Editing a nanobody against a UPF0033 domain-containing protein

The starting design is a nanobody that sits on its target, a UPF0033 domain-containing protein, mainly through CDR2 and CDR3. CDR3 runs alongside the target's N-terminal segment and reaches onto its strands, CDR2 meets a patch rich in charged residues, and CDR1 rests against a lysine.

Target sequence: MDISVTKSIDERGEVCPVPDVDAKRALAKMNSGDILEVLIDYPLSKERIPANATKDGHEVLAIEETGTSEWRILIKVK

Starting nanobody: EVQLVESGGGLVQPGGSLRLSCAASGFTFSDYAMSWVRQAPGKGLEWIGRIFTKGRIDYNPSLKSLVTISRDNSKNTLYLQMNSLRAEDTATYYCARNLFVYGLGVSESGNYWGQGTTVTVSS

All structures and outcomes here are computed, not measured, with each effect judged by comparing predicted interfaces. Residues are numbered sequentially along each chain, without an antibody numbering scheme. Each candidate is made from the current lead, initially the starting design, and compared with it.

The first candidate is Gly110Leu, at a CDR3 glycine that only grazes target Ser4. With this edit, the binder ends up binding far worse in the prediction. No reliable pose emerges, so the leucine's contacts are unknown. The loop may need glycine's small size or its backbone freedom here.

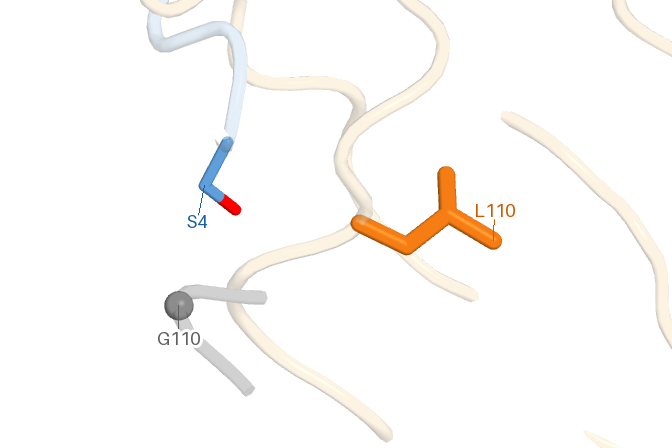
Gly110Leu is overlaid on the earlier pose, with the old residue in gray, the new one in orange and target Ser4 in blue. In every panel, a dashed line is a polar contact in that particular model; the discussion ignores those that don't recur across predictions.

Asn98Thr changes a CDR3 asparagine that lies against target Lys7 and Ser8 and hydrogen-bonds to the Ser8 side chain and the backbone of Val5 and Ser8. Predicted affinity decreases relative to the current lead. The variant cannot be placed with confidence, but the shorter, branched threonine probably fails to reach the partners that the amide serves.

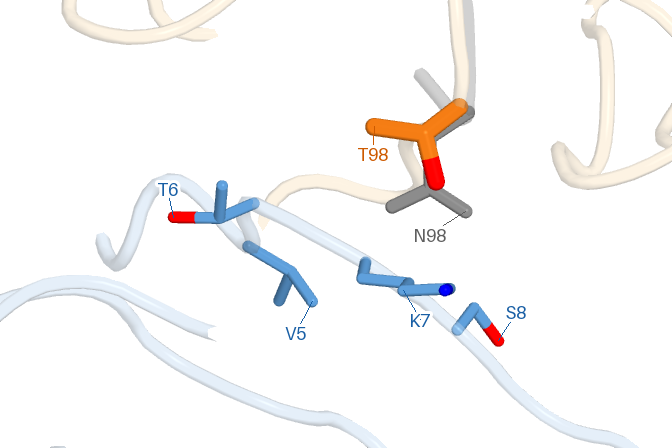
Asn98Thr is shown with target Val5, Thr6, Lys7 and Ser8.

Gly110Tyr returns to the binder glycine at the edge of target Ser4. Once tyrosine is in place, the binder is predicted to hold the target far more loosely, and its pose is uncertain. Since aliphatic and aromatic replacements fare alike, the likely problem is added bulk or lost flexibility.

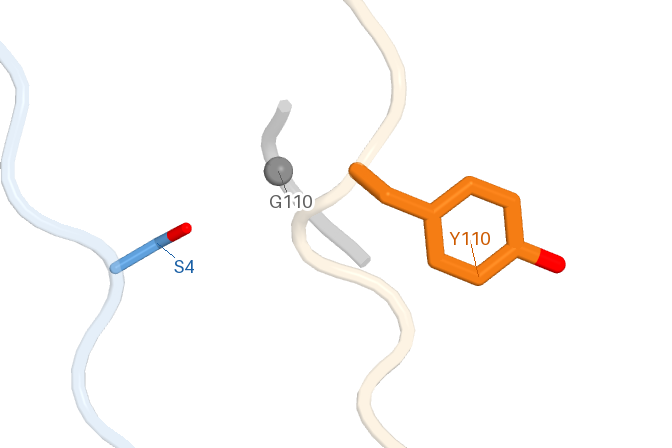
Gly110Tyr is overlaid on the earlier pose beside target Ser4.

Tyr32Gly removes the CDR1 ring that rests on target Lys7. Introduced into this binder, the edit severely impairs predicted binding and leaves no dependable pose. An aromatic face suits the long hydrocarbon stem of lysine, so glycine probably gives up useful packing and may also loosen the loop.

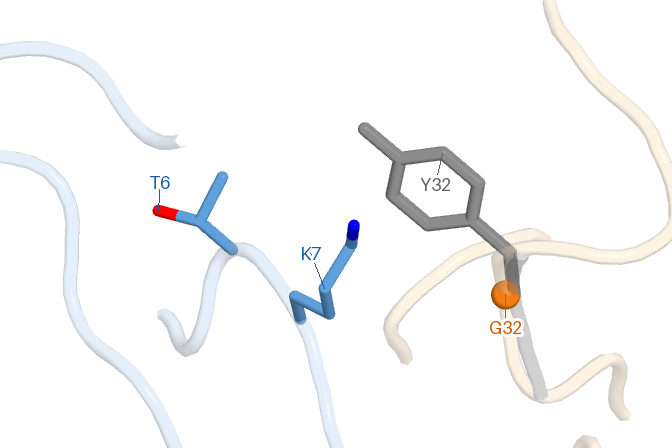
Tyr32Gly is overlaid on the earlier pose near target Thr6 and Lys7.

Phe100Arg alters a CDR3 residue that shares a backbone hydrogen bond with target Val5 and nestles its ring among Val5, Glu37 and Arg72. The binder ends up with much worse predicted binding and no settled position. Arginine could in principle pair with Glu37, but losing the ring and bringing a positive charge near Arg72 probably outweigh that.

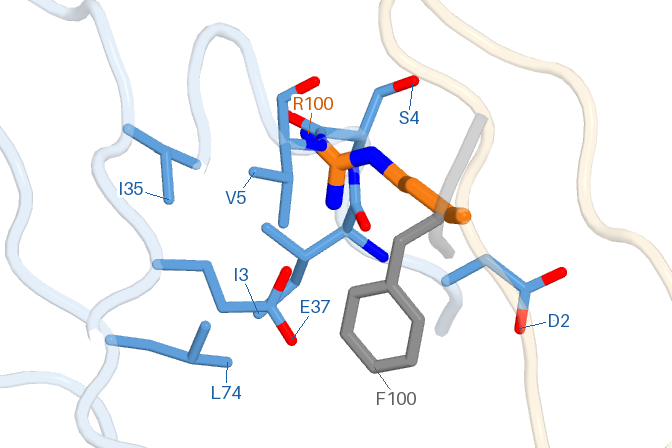
Phe100Arg is overlaid on the earlier pose among target residues including Val5, Glu37 and Leu74.

In CDR2, Arg50Tyr replaces an arginine that hydrogen-bonds to target Ser8 and forms a salt bridge with Glu37. Against the current lead, computed affinity falls sharply. The pose is too uncertain to read contacts from. Tyrosine can hydrogen-bond but is uncharged, which points to the lost pairing with Glu37 as a likely cause.

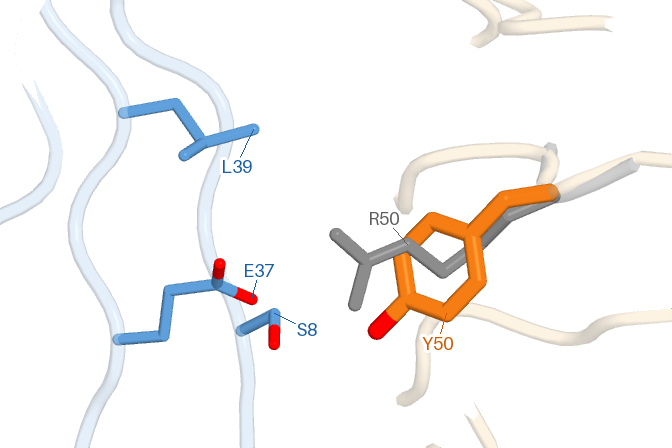
Arg50Tyr is overlaid on the earlier pose with target Ser8, Glu37 and Leu39.

Ser107Arg lengthens a CDR3 residue that makes only glancing contact with target Asp2. With this variant, the binder is expected to bind about as before. The arginine hydrogen-bonds to the backbone of target Met1, but a bond to a presumably mobile chain end may be worth little. The edit is not kept.

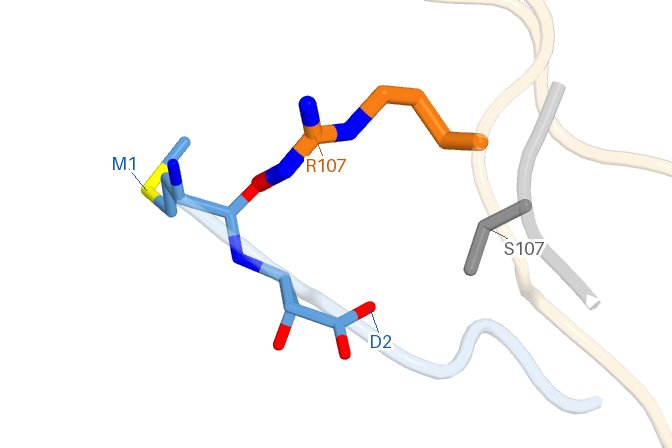
Ser107Arg is shown with target Met1 and Asp2.

Phe100Tyr adds a hydroxyl to the binder ring lying on target Val5, Glu37 and Arg72. The edit has essentially no effect on predicted binding. Tyrosine retains that packing, reaches target Leu74 and hydrogen-bonds to Glu64 and Arg72, while the backbone bond to Val5 is no longer seen. The gains and the loss may cancel, and the current lead keeps phenylalanine.

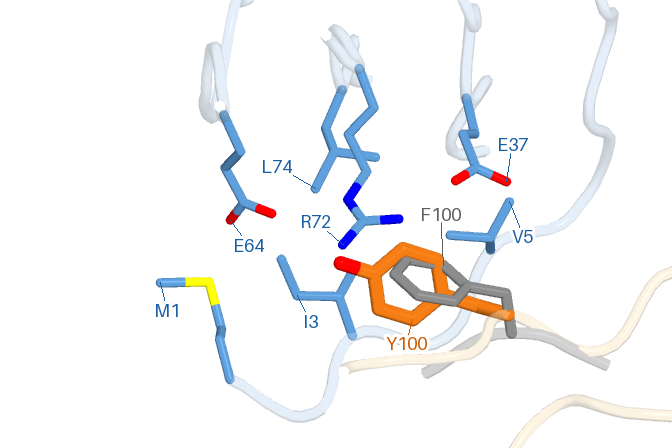
Phe100Tyr is shown among target residues including Val5, Glu37, Glu64, Arg72 and Leu74.

Phe52Arg swaps out the CDR2 ring that covers target Asp10 and Leu39. In the prediction, the binder ends up binding far worse, with no trustworthy pose. Although Asp10 offers an opposite charge, arginine is probably a poor partner for the nonpolar Leu39 and may be repelled by nearby target Arg12.

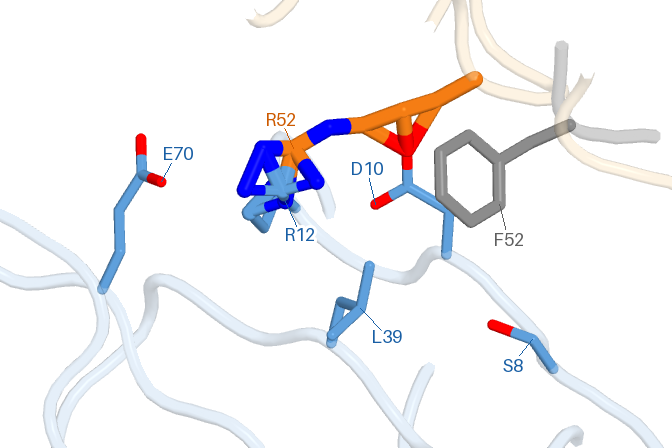
Phe52Arg is shown with target Ser8, Asp10, Arg12, Leu39 and Glu70.

Ala33Asp puts an acid at a CDR1 position that just brushes target Ser8. Modelled affinity drops steeply from that of the current lead, and the binder's placement becomes unclear. A plausible reading is that the site has little room and would strip water from the carboxylate without compensation. A light contact does not necessarily mean free space.

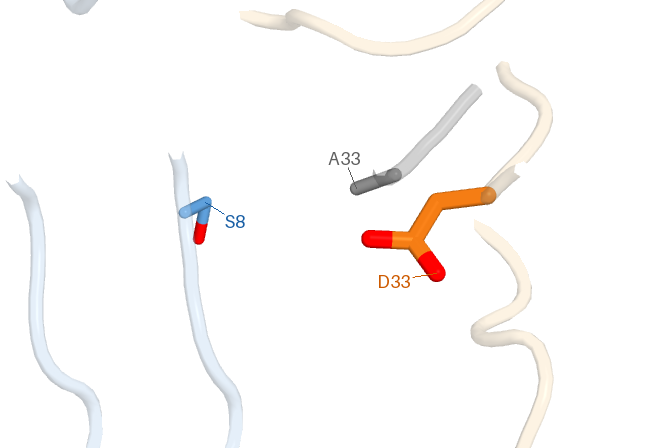
Ala33Asp is shown beside target Ser8.

Asp31Glu extends a CDR1 acid that scarcely reaches target Lys7. Once the edit is made, the binder is predicted to bind much as it did. Glutamate does form a salt bridge with Lys7, but competition from water and the cost of ordering a longer side chain may offset it. Aspartate stays.

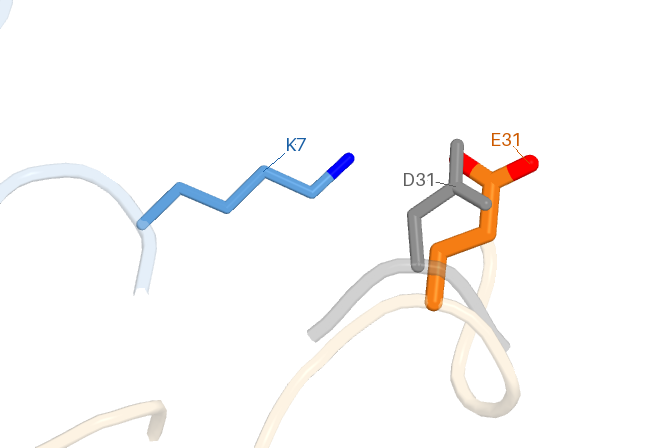
Asp31Glu is shown beside target Lys7.

Arg56Glu reverses the charge of a CDR2 arginine that lies against target Asp10 and Arg12, close to the latter's positive charge. In this binder, the edit greatly weakens predicted binding, and no clear pose remains. Arginines can stack despite their like charges, so glutamate may sacrifice useful packing while bringing an acid next to Asp10.

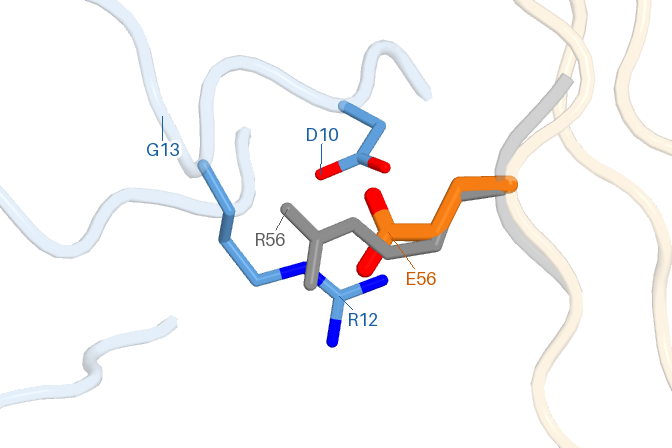
Arg56Glu is overlaid on the earlier pose with target Asp10, Arg12 and Gly13.

Asp58Arg makes the opposite reversal at a CDR2 aspartate that is salt-bridged to target Arg12. The binder ends up with far poorer computed binding. Its new contacts cannot be assigned reliably, but the edit most likely turns an attraction to Arg12 into a repulsion, with extra bulk besides.

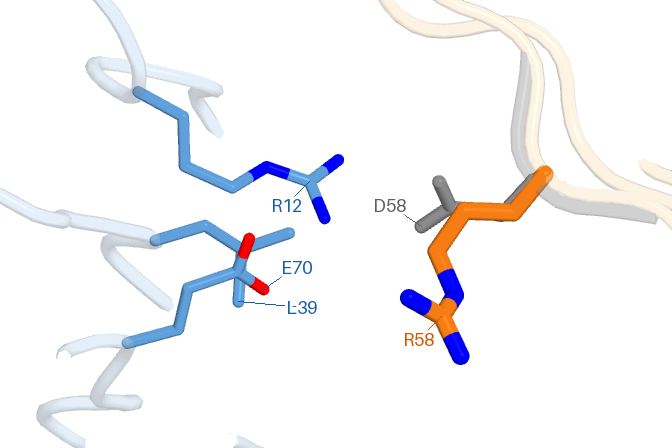
Asp58Arg is overlaid on the earlier pose with target Arg12, Leu39 and Glu70.

Phe100Trp enlarges the CDR3 ring seated among target Val5, Glu37 and Arg72. Predicted affinity decreases compared with the current lead, which is still the starting design. The pose is in doubt. Given that tyrosine is tolerated and arginine is not, the site seems to suit a single aromatic ring, with the wider indole fitting less well.

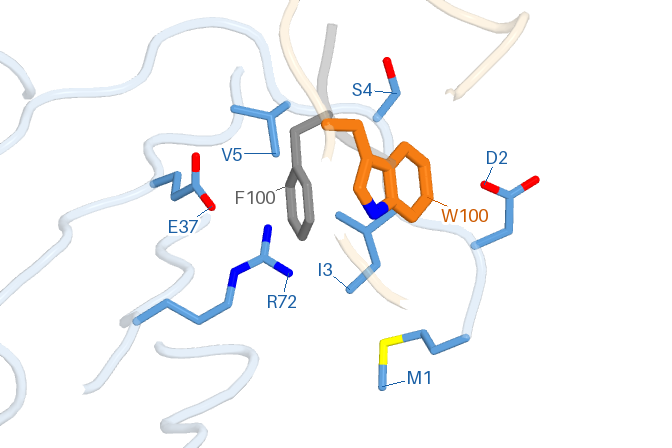
Phe100Trp is shown with target Met1 through Val5, Glu37 and Arg72.

Glu108Arg reverses a charge in CDR3 at a position with no lasting contact to the target. With arginine there, the binder is predicted to bind more tightly, and this candidate becomes the current lead. The new residue has no persistent partner either, so direct contacts do not explain the gain. Longer-range attraction to a mildly acidic target is one possibility, and a shift in the loop's preferred shape is another.

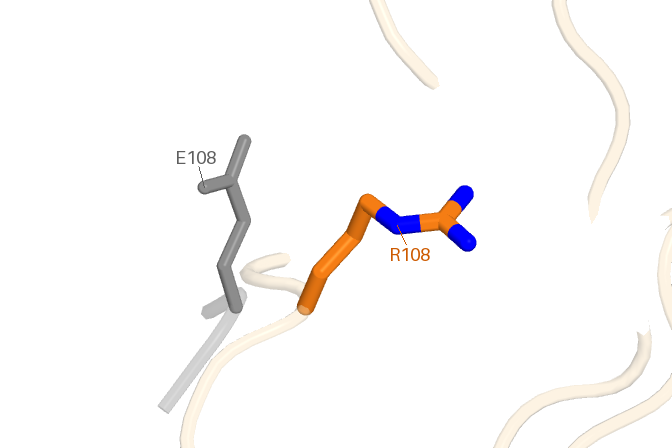
Glu108Arg is shown with no target residue near enough to be drawn.

On this new background, Arg56Asp places a short acid where the binder's arginine leans on target Asp10 and Arg12. The edit strongly impairs modelled binding and leaves the pose unresolved. Both acids give the same result here, suggesting that arginine's packing and its compatibility with Asp10 matter more than any repulsion from Arg12.

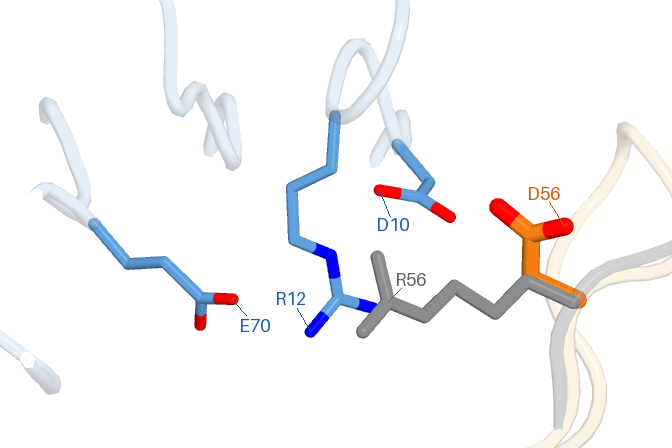
Arg56Asp is overlaid on the earlier pose with target Asp10, Arg12 and Glu70.

Leu104Gly removes a CDR3 side chain that has no consistent contact with the target. The binder ends up binding far better in the prediction, and the edit joins Glu108Arg in the current lead. The backbone of Gly104 hydrogen-bonds to target Asp2, and binder Val101 settles against the same residue. The backbone bonds from binder Phe100 to target Val5 and from binder Tyr102 to target Ile3, seen in the starting design but not in the preceding lead, return, while Tyr102 loses a hydrogen bond to target Glu64. Glycine probably lets the loop turn so that it lies closely along the target's N-terminal segment.

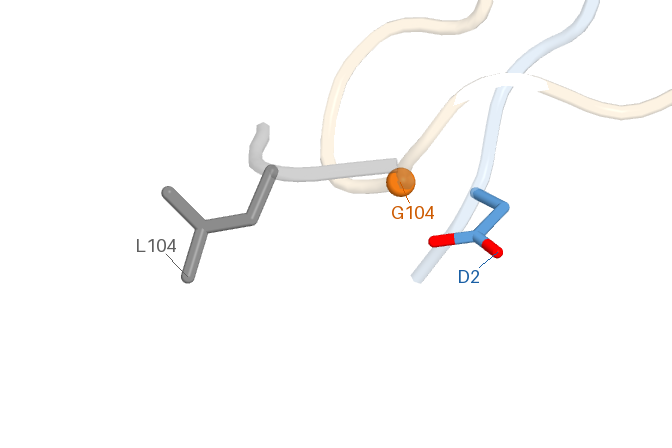
Leu104Gly is shown beside target Asp2, with the old binder overlaid on the new pose.

Tyr102Gly strips the ring from a CDR3 residue that pairs with the backbone of target Ile3 and lies across Ile3, Ala62, Glu64 and Leu74. Predicted affinity falls far below that of the current lead. Gly102 keeps no stable contact, and the damage spreads: binder Phe100 loses its backbone bond to target Val5, and binder Val101 and Gly104 let go of target Asp2. The ring appears to anchor this whole stretch of loop.

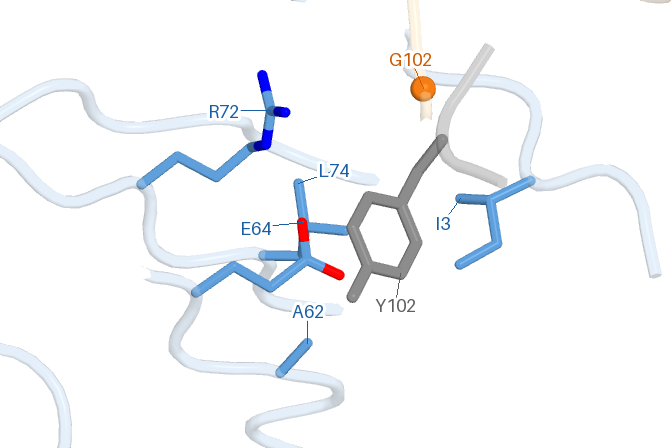
Tyr102Gly is shown with target Ile3, Ala62, Glu64, Arg72 and Leu74.

Phe100Gly removes the binder ring that contacts target Val5, Glu37 and Arg72, at the residue whose backbone pairs with Val5. Once it is gone, the binder is expected to bind much more loosely. Gly100 makes no lasting contact. Binder Tyr102 leaves target Ile3 to lie on Val5 and Glu37, hydrogen-bonding to the latter, and binder Val101 parts from target Asp2. The tyrosine seems to slide into the vacated site, pulling the loop out of register.

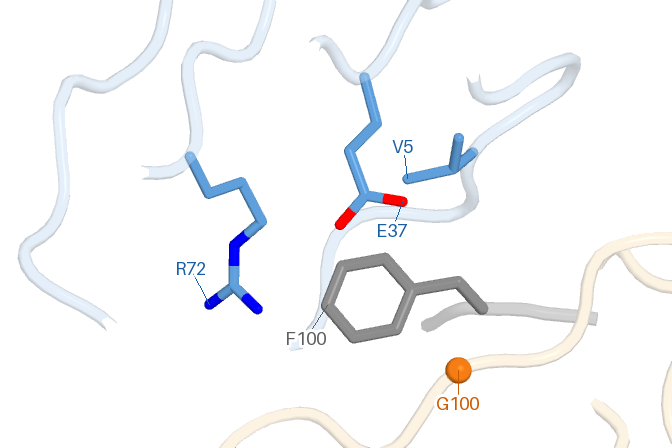
Phe100Gly is shown with target Val5, Glu37 and Arg72.

The best design overall is Glu108Arg/Leu104Gly. It has a confidently modelled interface and is predicted to bind far better than the starting design.

Final nanobody: EVQLVESGGGLVQPGGSLRLSCAASGFTFSDYAMSWVRQAPGKGLEWIGRIFTKGRIDYNPSLKSLVTISRDNSKNTLYLQMNSLRAEDTATYYCARNLFVYGGGVSRSGNYWGQGTTVTVSS

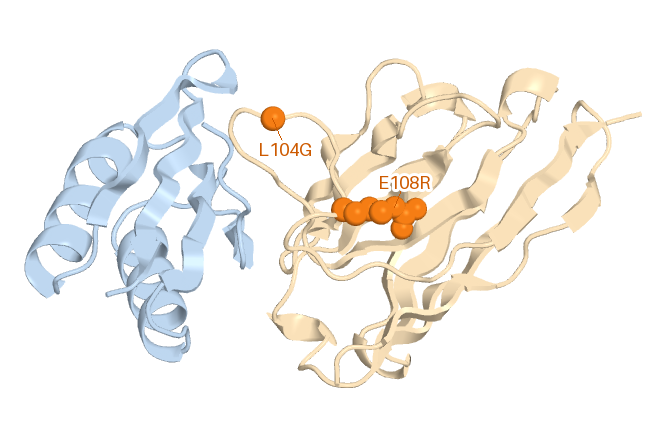
The whole final complex is shown with the target in pale blue, the binder in pale orange and the Glu108Arg/Leu104Gly positions as orange spheres.

Against this target, the predictions favor a CDR3 that pairs its backbone with target Ile3 and Val5 and is held there by aromatic rings: phenylalanine or tyrosine at binder position 100, and tyrosine at 102. They favor glycine at 104 and 110, whose backbones bond to target Asp2 and Ser4 in the final model, and asparagine at 98 for hydrogen bonding to target Ser8. Arginine is preferred to glutamate at 108, although it has no direct partner.

In CDR2, the favored design matches the target's charges, with binder Arg50 facing target Glu37, binder Asp58 facing target Arg12, and binder Arg56 lying on target Asp10 and Arg12. Binder Lys54, which no candidate tests, bridges to target Glu11, Glu14 and Asp22. Rings complete the interface, with binder Phe52 on target Asp10 and Leu39, and Tyr32 of CDR1 on target Lys7.

The predictions argue against trading the binder's interface rings for glycine or arginine, and against tryptophan at 100, threonine at 98, tyrosine at 50, bulk at 110, aspartate at 33 and charge reversal at 56 or 58. Extra polar contacts from positions 31 and 107 make little difference. The largest predicted gain comes from removing a side chain, apparently because that helps CDR3 lay its backbone along the target.